# Substitutions in a nanobody modelled against a PqqD family protein

The target is a PqqD family protein from Rhodospirillales, possibly a single domain of it.

Target sequence: MPLKQSYTRRQGITEREIDDVIFLVNPDTDALYHLNPVGAALWRLLKDRTNGKEAADLICKAFPDADPTTVKTDIVKLMAEFFDHQLITIAEE

Starting nanobody, numbered sequentially along the chain: QVQLQESGGGLVQPGGSLRLSCAASGSSISTYTMGWYRQPPGKQREWVATIFPSGLKIYADSVKGRFAISRDNAKNTVYLQMNDLKPEDTAVYYCNAEKGLVASWGQGTQVTVSS

Computed backbone of the complex, before any changes:
């Protein structure tokens, strides 16, 4: 996944909260996707267009005790998972 | 496909310690994001801690400095070390395993912190 490529939420993806646990629902497949707190934070950032570098920088501020290099690697992987599940789409810059 | 079984819960006095275990079967947990959640009596389930395949660990503010999550991929097991326990930590504790944004959950283990 290119670090500079911008993404945004795909239209039609909805959020559900069950027992204070957040899930995303893809309406085309009815698939349910679990978000841990990092995933929830990334999803909130994707309301506006963002790229992997920008998202990682902001999430590192939210988890200041975490190693920034590890967070950056994990966020890029998480964005790729969001894209592979068609939860986000490429945004023009 | 991964199945999870928590253990190690029990009754403990305030200030005490417990170590919870989450044994996984059906798949190796080495590529899973593992987490602990808890459901206090009469309340909704809440997040406690997460450990990523990278080894990155994150904690809820209410448990930082007292709880430690770890994983042993060789034993296919995740742990939650709980120190300086408080009555507010009383809950059923659930382990989860997430891969590709799909989660599996265990059945839970009861922790009671009481005098």
């Amino acid at each position: 996944m290119p670090l500079k490529q911008s993404y945004t939420r795909r239209q039609g993806i909805t959020e559900r909260e069950i027992d204070d646990v957040i899930f995303l629902v893809n309406p085309d497949t009815d698939a349910l996707y679990h978000l841990n707190p990092v995933g929830a934070a990334l999803w909130r950032l994707l309301k506006d267009r963002t790229n992997g570098k920008e998202a990682a920088d902001l999430i590192c501020k939210a988890f200041p005790d975490a190693d920034p290099t590890t967070v950056k690697t994990d966020i890029v992987k998480l964005m790729a998972e969001f894209f592979d599940h068609q939860l986000i789409t490429i945004a023009e810059e | 496909q991964v199945q999870l079984q928590e253990s190690g819960g029990g009754l403990v006095q305030p200030g005490g310690s417990l170590r919870l275990s989450c044994a996984a079967s059906g798949s190796s947990i080495s590529t899973y994001t593992m987490g602990w959640y808890r459901q206090p009596p009469g309340k909704q389930r809440e997040w406690v801690a997460t450990i990523f395949p990278s080894g990155l660990k994150i904690y809820a503010d209410s448990v930082k400095g007292r709880f430690a999550i770890s994983r042993d991929n060789a034993k296919n097991t995740v742990y939650l070390q709980m120190n300086d326990l408080k009555p507010e930590d009383t809950a059923v504790y659930y382990c989860n395993a997430e891969k590709g944004l799909v989660a599996s959950w265990g059945q839970g283990t009861q922790v009671t912190v009481s005098s």

All structures and changes in binding described here are computational predictions, not experimental observations.

## F52I+L101T

The F52I+L101T mutant is predicted to bind far more weakly than the parent sequence, here the starting nanobody. In the parent, F52 of CDR2 rests against target N36 and V38. L101 of CDR3 lies against target Y33, F82 and H85, and its backbone hydrogen-bonds to that of target H34.

The mutant cannot be placed reliably on the target, so its contacts are unknown. Isoleucine lacks the flat face of phenylalanine, and threonine is shorter and more polar than leucine. Either could spoil a hydrophobic fit, and neither substitution is kept.

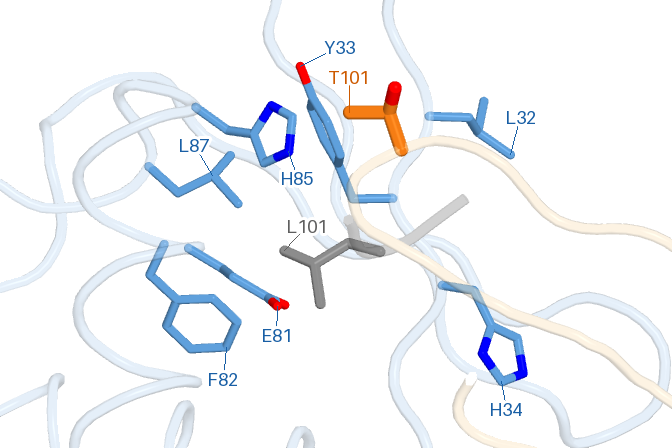
L101T is overlaid on the parent's pose near target Y33, H34, F82 and H85, with the old side chain gray, the new one orange and target residues blue. The close-ups each come from a single predicted structure, whose polar contacts are dashed; the text follows the consensus of the predictions, so the two can differ.

## F52Y+L56I

What F52Y+L56I produces is much weaker predicted binding. Both positions lie in CDR2, where the parent's F52 meets target N36 and V38 and its L56 meets target A66 and V71.

Again no dependable complex emerges. The substitutions look conservative, but tyrosine adds a hydroxyl that needs room and a partner, while isoleucine moves a branch next to the backbone. Their effects cannot be separated, and the parent stays.

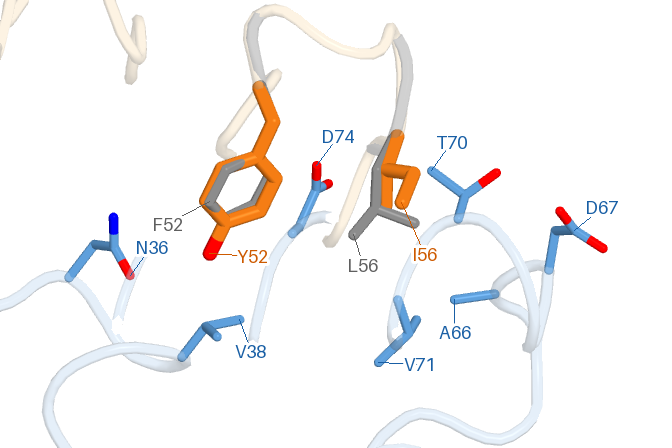
F52Y+L56I is overlaid on the parent's pose beside target N36, V38, A66 and V71.

## T50S+S54I

Predicted affinity after T50S+S54I stands far below that of the parent sequence. In the parent's CDR2, T50 only grazes target N36 and P37, whereas S54 hydrogen-bonds to target D74.

The mutant's position on the target is uncertain. Isoleucine cannot replace the serine hydroxyl and would bring a bulky hydrocarbon up to a carboxylate. That is a plausible cause, although T50S may contribute. Both are discarded.

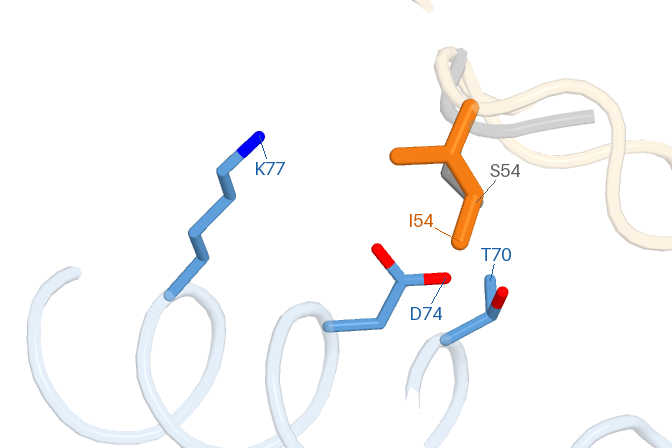
S54I is overlaid on the parent's pose near target T70, D74 and K77.

## S54G+A103M

With S54G+A103M, the modelled hold of the binder on the target tightens. In CDR2, G54 uses its backbone to hydrogen-bond to target D74, the former partner of S54. Binder G55 adds a backbone bond to the same aspartate, F52 comes to lie against it, and L56 reaches target T70. In CDR3, M103 rests on target H34, as alanine did.

There are losses in the framework: binder Y37 gives up target V21 and H34, and R45 leaves target D19. Glycine may let the loop wrap around the carboxylate, and methionine offers more nonpolar surface, but the gain belongs to the pair. This mutant becomes the parent sequence.

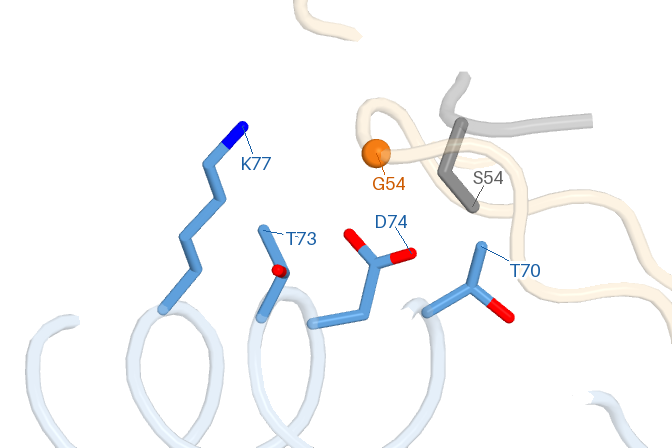
S54G is shown with target T70, T73, D74 and K77.

## F52M+G54S

Once F52M+G54S is in the sequence, affinity is expected to be far lower. In the parent's CDR2, F52 lies against target V38 and D74, and the G54 backbone bonds to D74.

No trustworthy pose is found for the mutant. Since the starting nanobody accommodates serine at 54, suspicion falls more on exchanging a rigid ring for flexible methionine, though this is only an inference. The parent is retained.

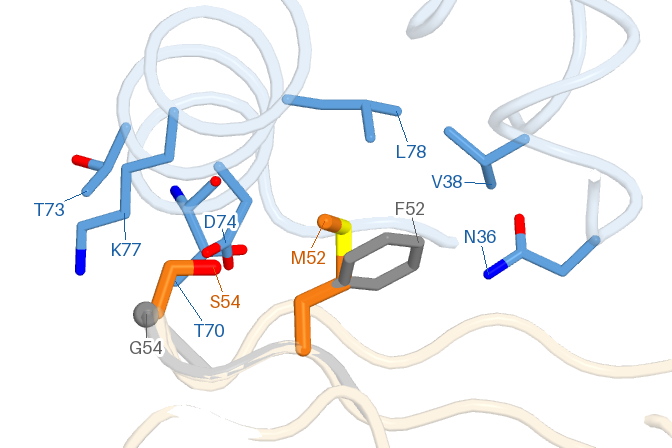
F52M+G54S is overlaid on the parent's pose near target N36, V38, T70 and D74.

## L56T

For the L56T mutant, computed binding is far weaker than that of the parent sequence. Binder L56 now covers T70, V71 and D74 on a target helix, and its backbone hydrogen-bonds to D74.

Threonine offers less hydrophobic surface and adds a hydroxyl, but with no reliable pose there are no new contacts to explain the result. In this sequence, the substitution is rejected.

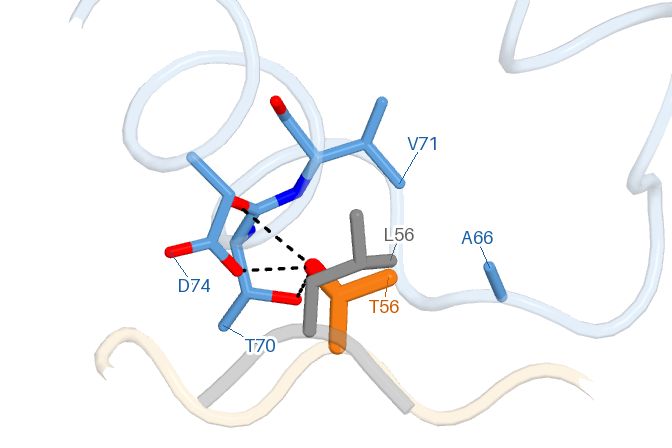
L56T is shown beside target A66, T70, V71 and D74.

## V102K

What V102K produces in the model is essentially unaltered binding. Although it sits in CDR3 between the contact residues L101 and M103, position 102 has no persistent target partner as either valine or lysine. The side chain probably points away from the interface, where a charge costs little. The parent keeps valine.

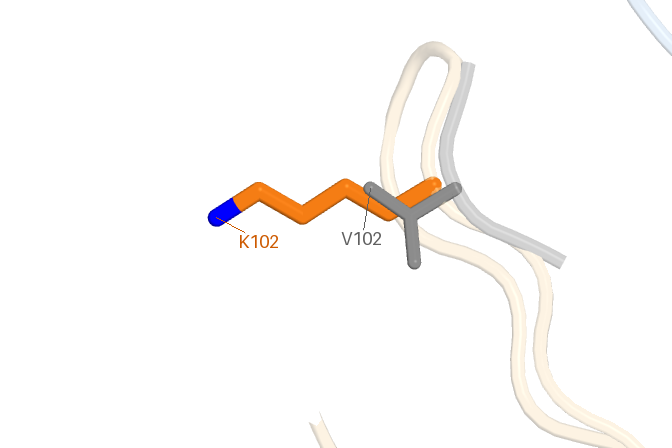
V102K is shown, with no target residue close enough to draw.

## G54N

Computed affinity after G54N falls far below that of the parent sequence. The parent's G54 bonds to target D74 through its backbone, while the mutant has no well-defined place on the target.

Asparagine can donate hydrogen bonds, so polarity alone seems insufficient. Glycine and serine both fit here, whereas the asparagine and isoleucine mutants fare badly, suggesting that space beside the helix is limited. G54 stays.

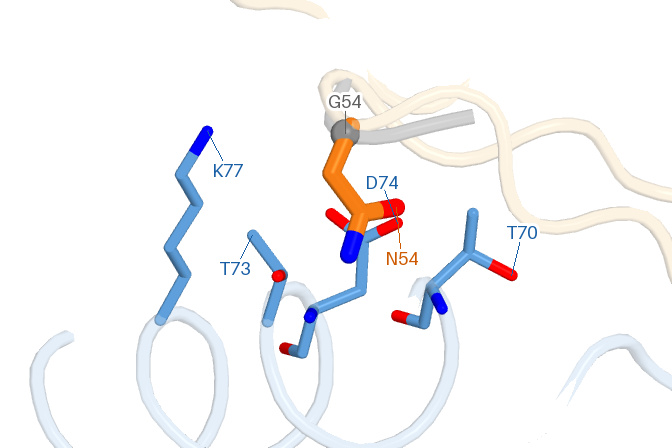
G54N is overlaid on the parent's pose near target T70, T73, D74 and K77.

## I58V

With I58V, the binder's predicted grip on the target tightens. This CDR2 residue lies against target V38 and F63 both before and after the substitution, so the contacts do not explain the gain. Valine keeps the branched, nonpolar character of isoleucine while being a carbon smaller, and may settle more easily on this hydrophobic patch. I58V joins the parent sequence.

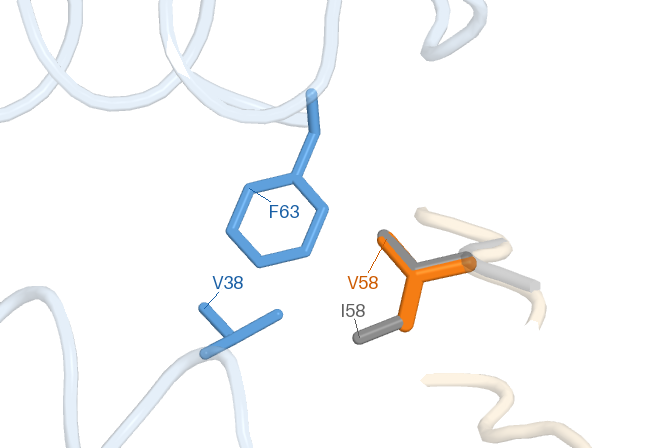
I58V is shown against target V38 and F63.

## T33S

Once T33S is in place, affinity is predicted to be lower. Threonine and serine at this CDR1 position both just brush target N36. The visible difference lies in CDR3, where the backbone of binder G100 loses a hydrogen bond to target E81. The threonine methyl may help support the neighbouring loop, so that its removal acts indirectly. T33 is retained.

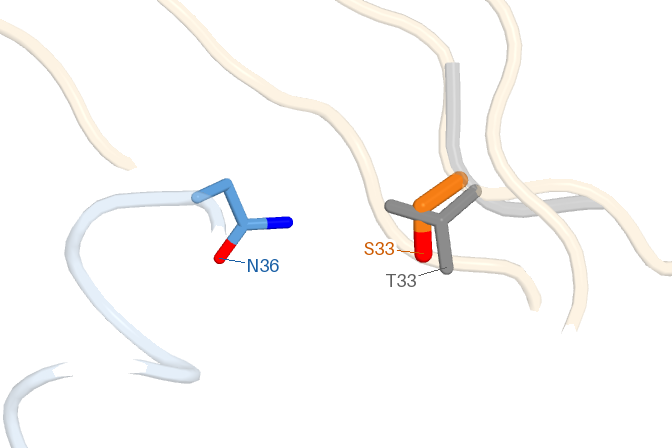
T33S is shown near target N36.

## F52Q

The F52Q mutant's modelled binding is much weaker than that of the parent sequence. Glutamine still reaches target V38 and D74, as phenylalanine does. Nearby, binder L56 trades target T70 for V38, and binder E98 gains a hydrogen bond to target N36.

Keeping the same neighbours does not guarantee the same fit. A flexible, polar amide probably covers V38 less well than an aromatic ring. This lone substitution gives direct evidence for the value of F52, which stays.

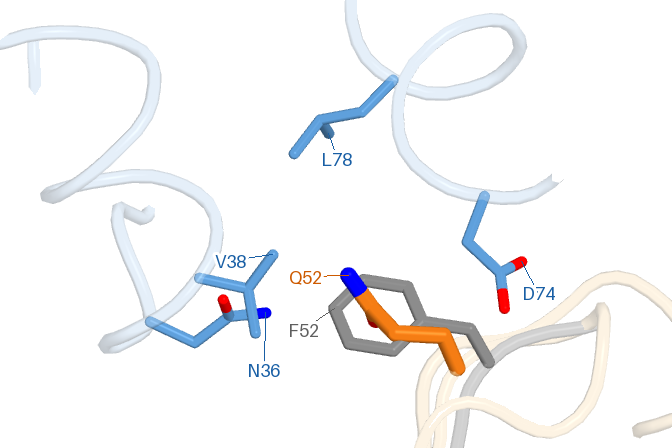
F52Q is shown among target N36, V38, D74 and L78.

## F52W+G100V

What F52W+G100V yields is far weaker computed binding. In the parent, F52 of CDR2 fits against target V38 and D74, and the backbone of G100 in CDR3 bonds to target E81.

The mutant does not settle into a credible pose. Tryptophan may be too large for the site, or branched valine may restrict the CDR3 backbone. Neither explanation is tested separately, and both substitutions are dropped.

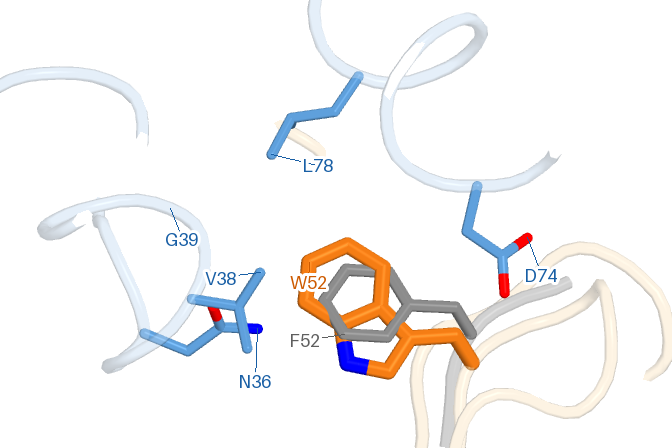
F52W is overlaid on the parent's pose near target N36, V38, G39, D74 and L78.

## L56T+G100S

Modelled affinity after L56T+G100S stands above that of the parent sequence. In CDR2, the largely hydrophobic contact of L56 gives way to a polar network. T56 hydrogen-bonds to the side chains of target T70 and D74 and to the backbone of T70 and V71, with its own backbone taking part. In CDR3, S100 loses glycine's bond to target E81 and only skims Y33, E81 and H85.

The framework also draws in: binder Y37 and R45 regain target V21 and D19, and the W47 backbone bonds to target D20. Meanwhile, binder E98 leaves target H34 and L101 leaves target A31.

L56T alone was predicted to be very harmful, but it now has both S100 and V58 for company. Its hydroxyl apparently suits the helix only in some sequence contexts, and neither new substitution can take sole credit. Both enter the parent sequence.

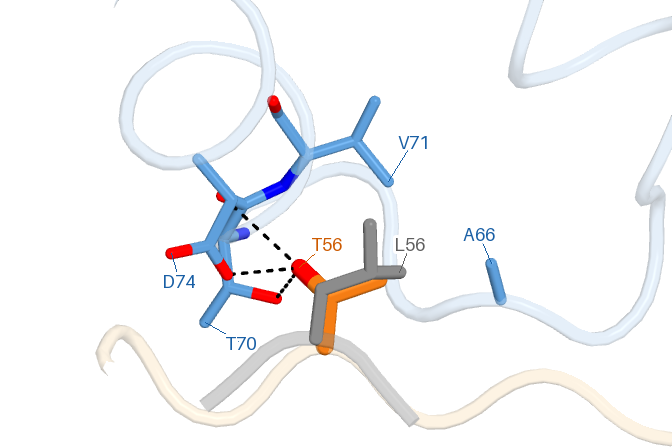
L56T is shown with target A66, T70, V71 and D74.

## G54S+M103A

With G54S+M103A, which restores two starting residues, the computed hold on the target loosens. In CDR2, S54 still bonds to target D74 and also touches T70. In CDR3, the parent's M103 spans target V21, H34, L35 and N36 and makes a backbone bond to H34, whereas A103 merely rests on H34.

Binder W47 loses target D20, and T56 loses its bond to the target T70 backbone. New bonds from binder Y37 and E98 to target H34, and from S100 to target H85, seem not to compensate. The shrunken contact at 103 is a likely contributor, and the parent stands.

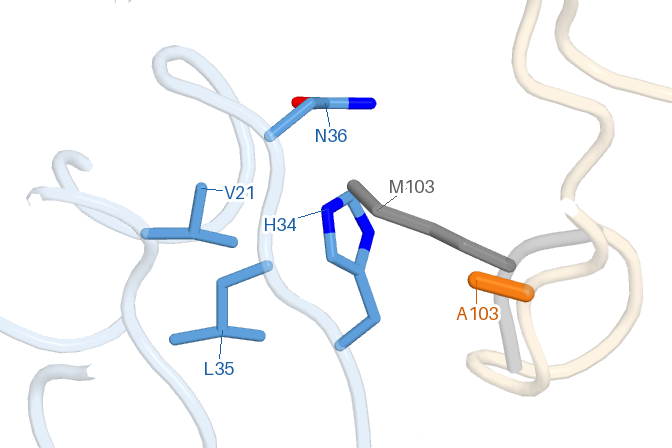
M103A is shown beside target V21, H34, L35 and N36.

## K57M

Once K57M is introduced, predicted affinity is about the same. This CDR2 position has only a glancing contact with target A66 as either residue. The lysine charge appears to contribute little, and methionine finds no new surface to cover. K57 remains.

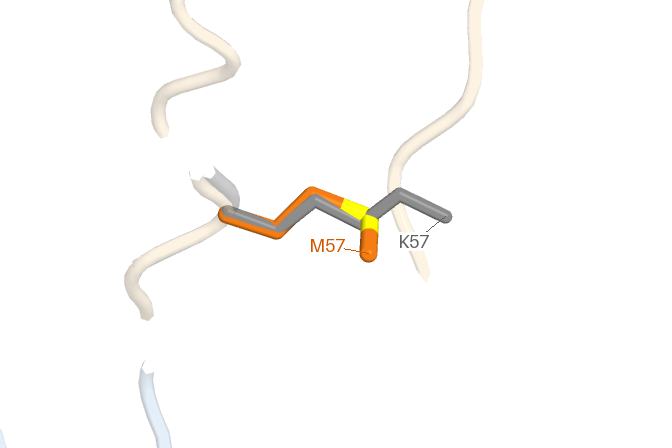
K57M is shown, with no target residue near enough to appear.

## M103Q

The M103Q mutant is expected to bind more weakly than the parent sequence. Glutamine in this CDR3 position keeps contact with target H34, but loses methionine's reach to V21, L35 and N36 and the backbone bond to H34. Binder Y37, R45 and W47 lose contacts with target V21, D19 and D20. Binder S100 gains a backbone bond to target H85, but binder E98 comes close to the like-charged target E81.

Glutamine is about as long as methionine, so the site seems to need nonpolar character as well as reach. M103 is kept.

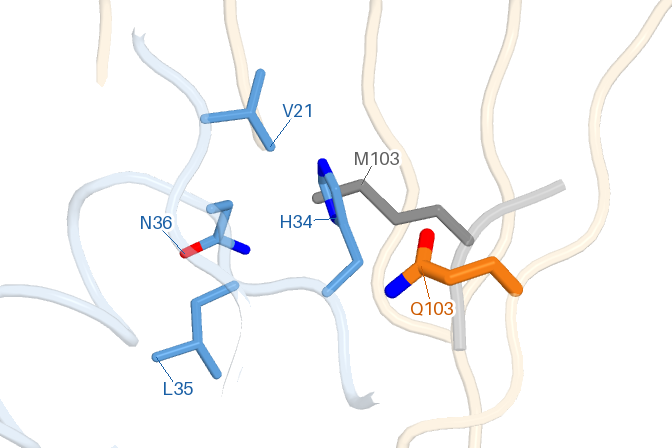
M103Q is shown beside target V21, H34, L35 and N36.

## G55T

What G55T produces is weaker modelled binding. Both residues make only marginal contact with target T70 and D74, leaving the loss unexplained by contacts. Glycine may permit a CDR2 turn that threonine would strain. The substitution is not adopted.

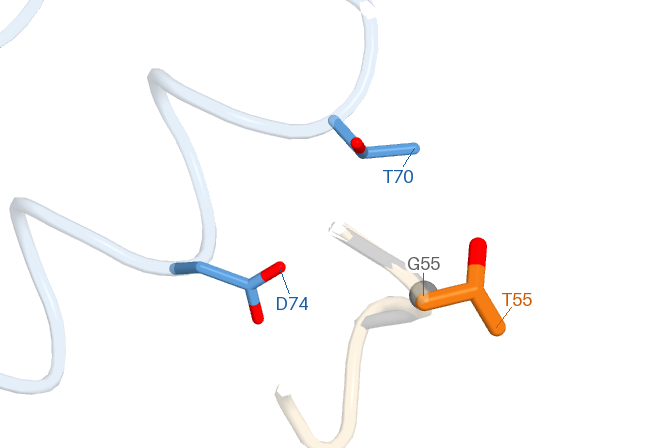
G55T is shown near target T70 and D74.

## The resulting design

The best design carries S54G+L56T+I58V+G100S+A103M. It is predicted to bind far more strongly than the starting nanobody, with a confidently modelled interface.

Final sequence: QVQLQESGGGLVQPGGSLRLSCAASGSSISTYTMGWYRQPPGKQREWVATIFPGGTKVYADSVKGRFAISRDNAKNTVYLQMNDLKPEDTAVYYCNAEKSLVMSWGQGTQVTVSS

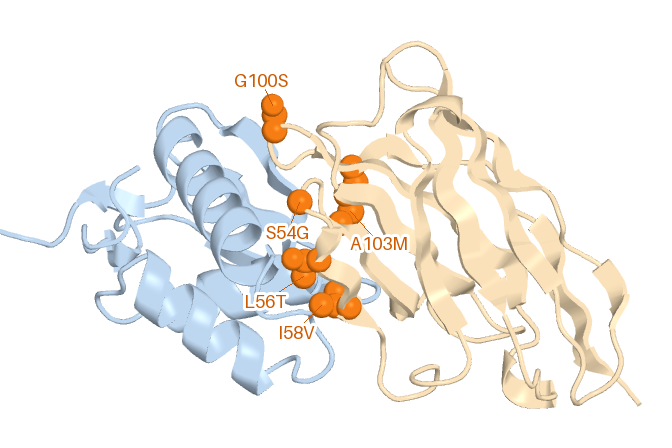
The whole final complex is shown with the target pale blue, the binder pale orange and the side chains that differ from the start as orange spheres.

## What the predictions favor

At target T70, V71 and D74, the predictions favor a compact CDR2 that supplies hydrogen bonds, with glycine at binder positions 54 and 55. Threonine serves at 56 in the company of V58 and S100. Beside this polar site, target V38 and F63 suit nonpolar partners, with phenylalanine at binder position 52 and the smaller valine at 58.

In CDR3, the favored arrangement combines hydrophobic side chains with backbone bonds to target H34. Binder L101, altered only within a pair, lies against target Y33, E81, F82 and H85, while M103 reaches across target V21 and H34 to N36. Binder E98 also hydrogen-bonds to target N36. The framework completes the modelled interface, although its residues are untested: Y37, R45 and W47 meet target D19 to V21, W47 also covers target P37 and F63, and K64 forms a salt bridge with target D65.

The predictions argue against replacing binder F52, enlarging 54 or 55, trimming T33 to serine, or putting a short or polar residue at 103. Positions 57 and 102 appear more forgiving, each tolerating an exchange between a charged and a nonpolar side chain.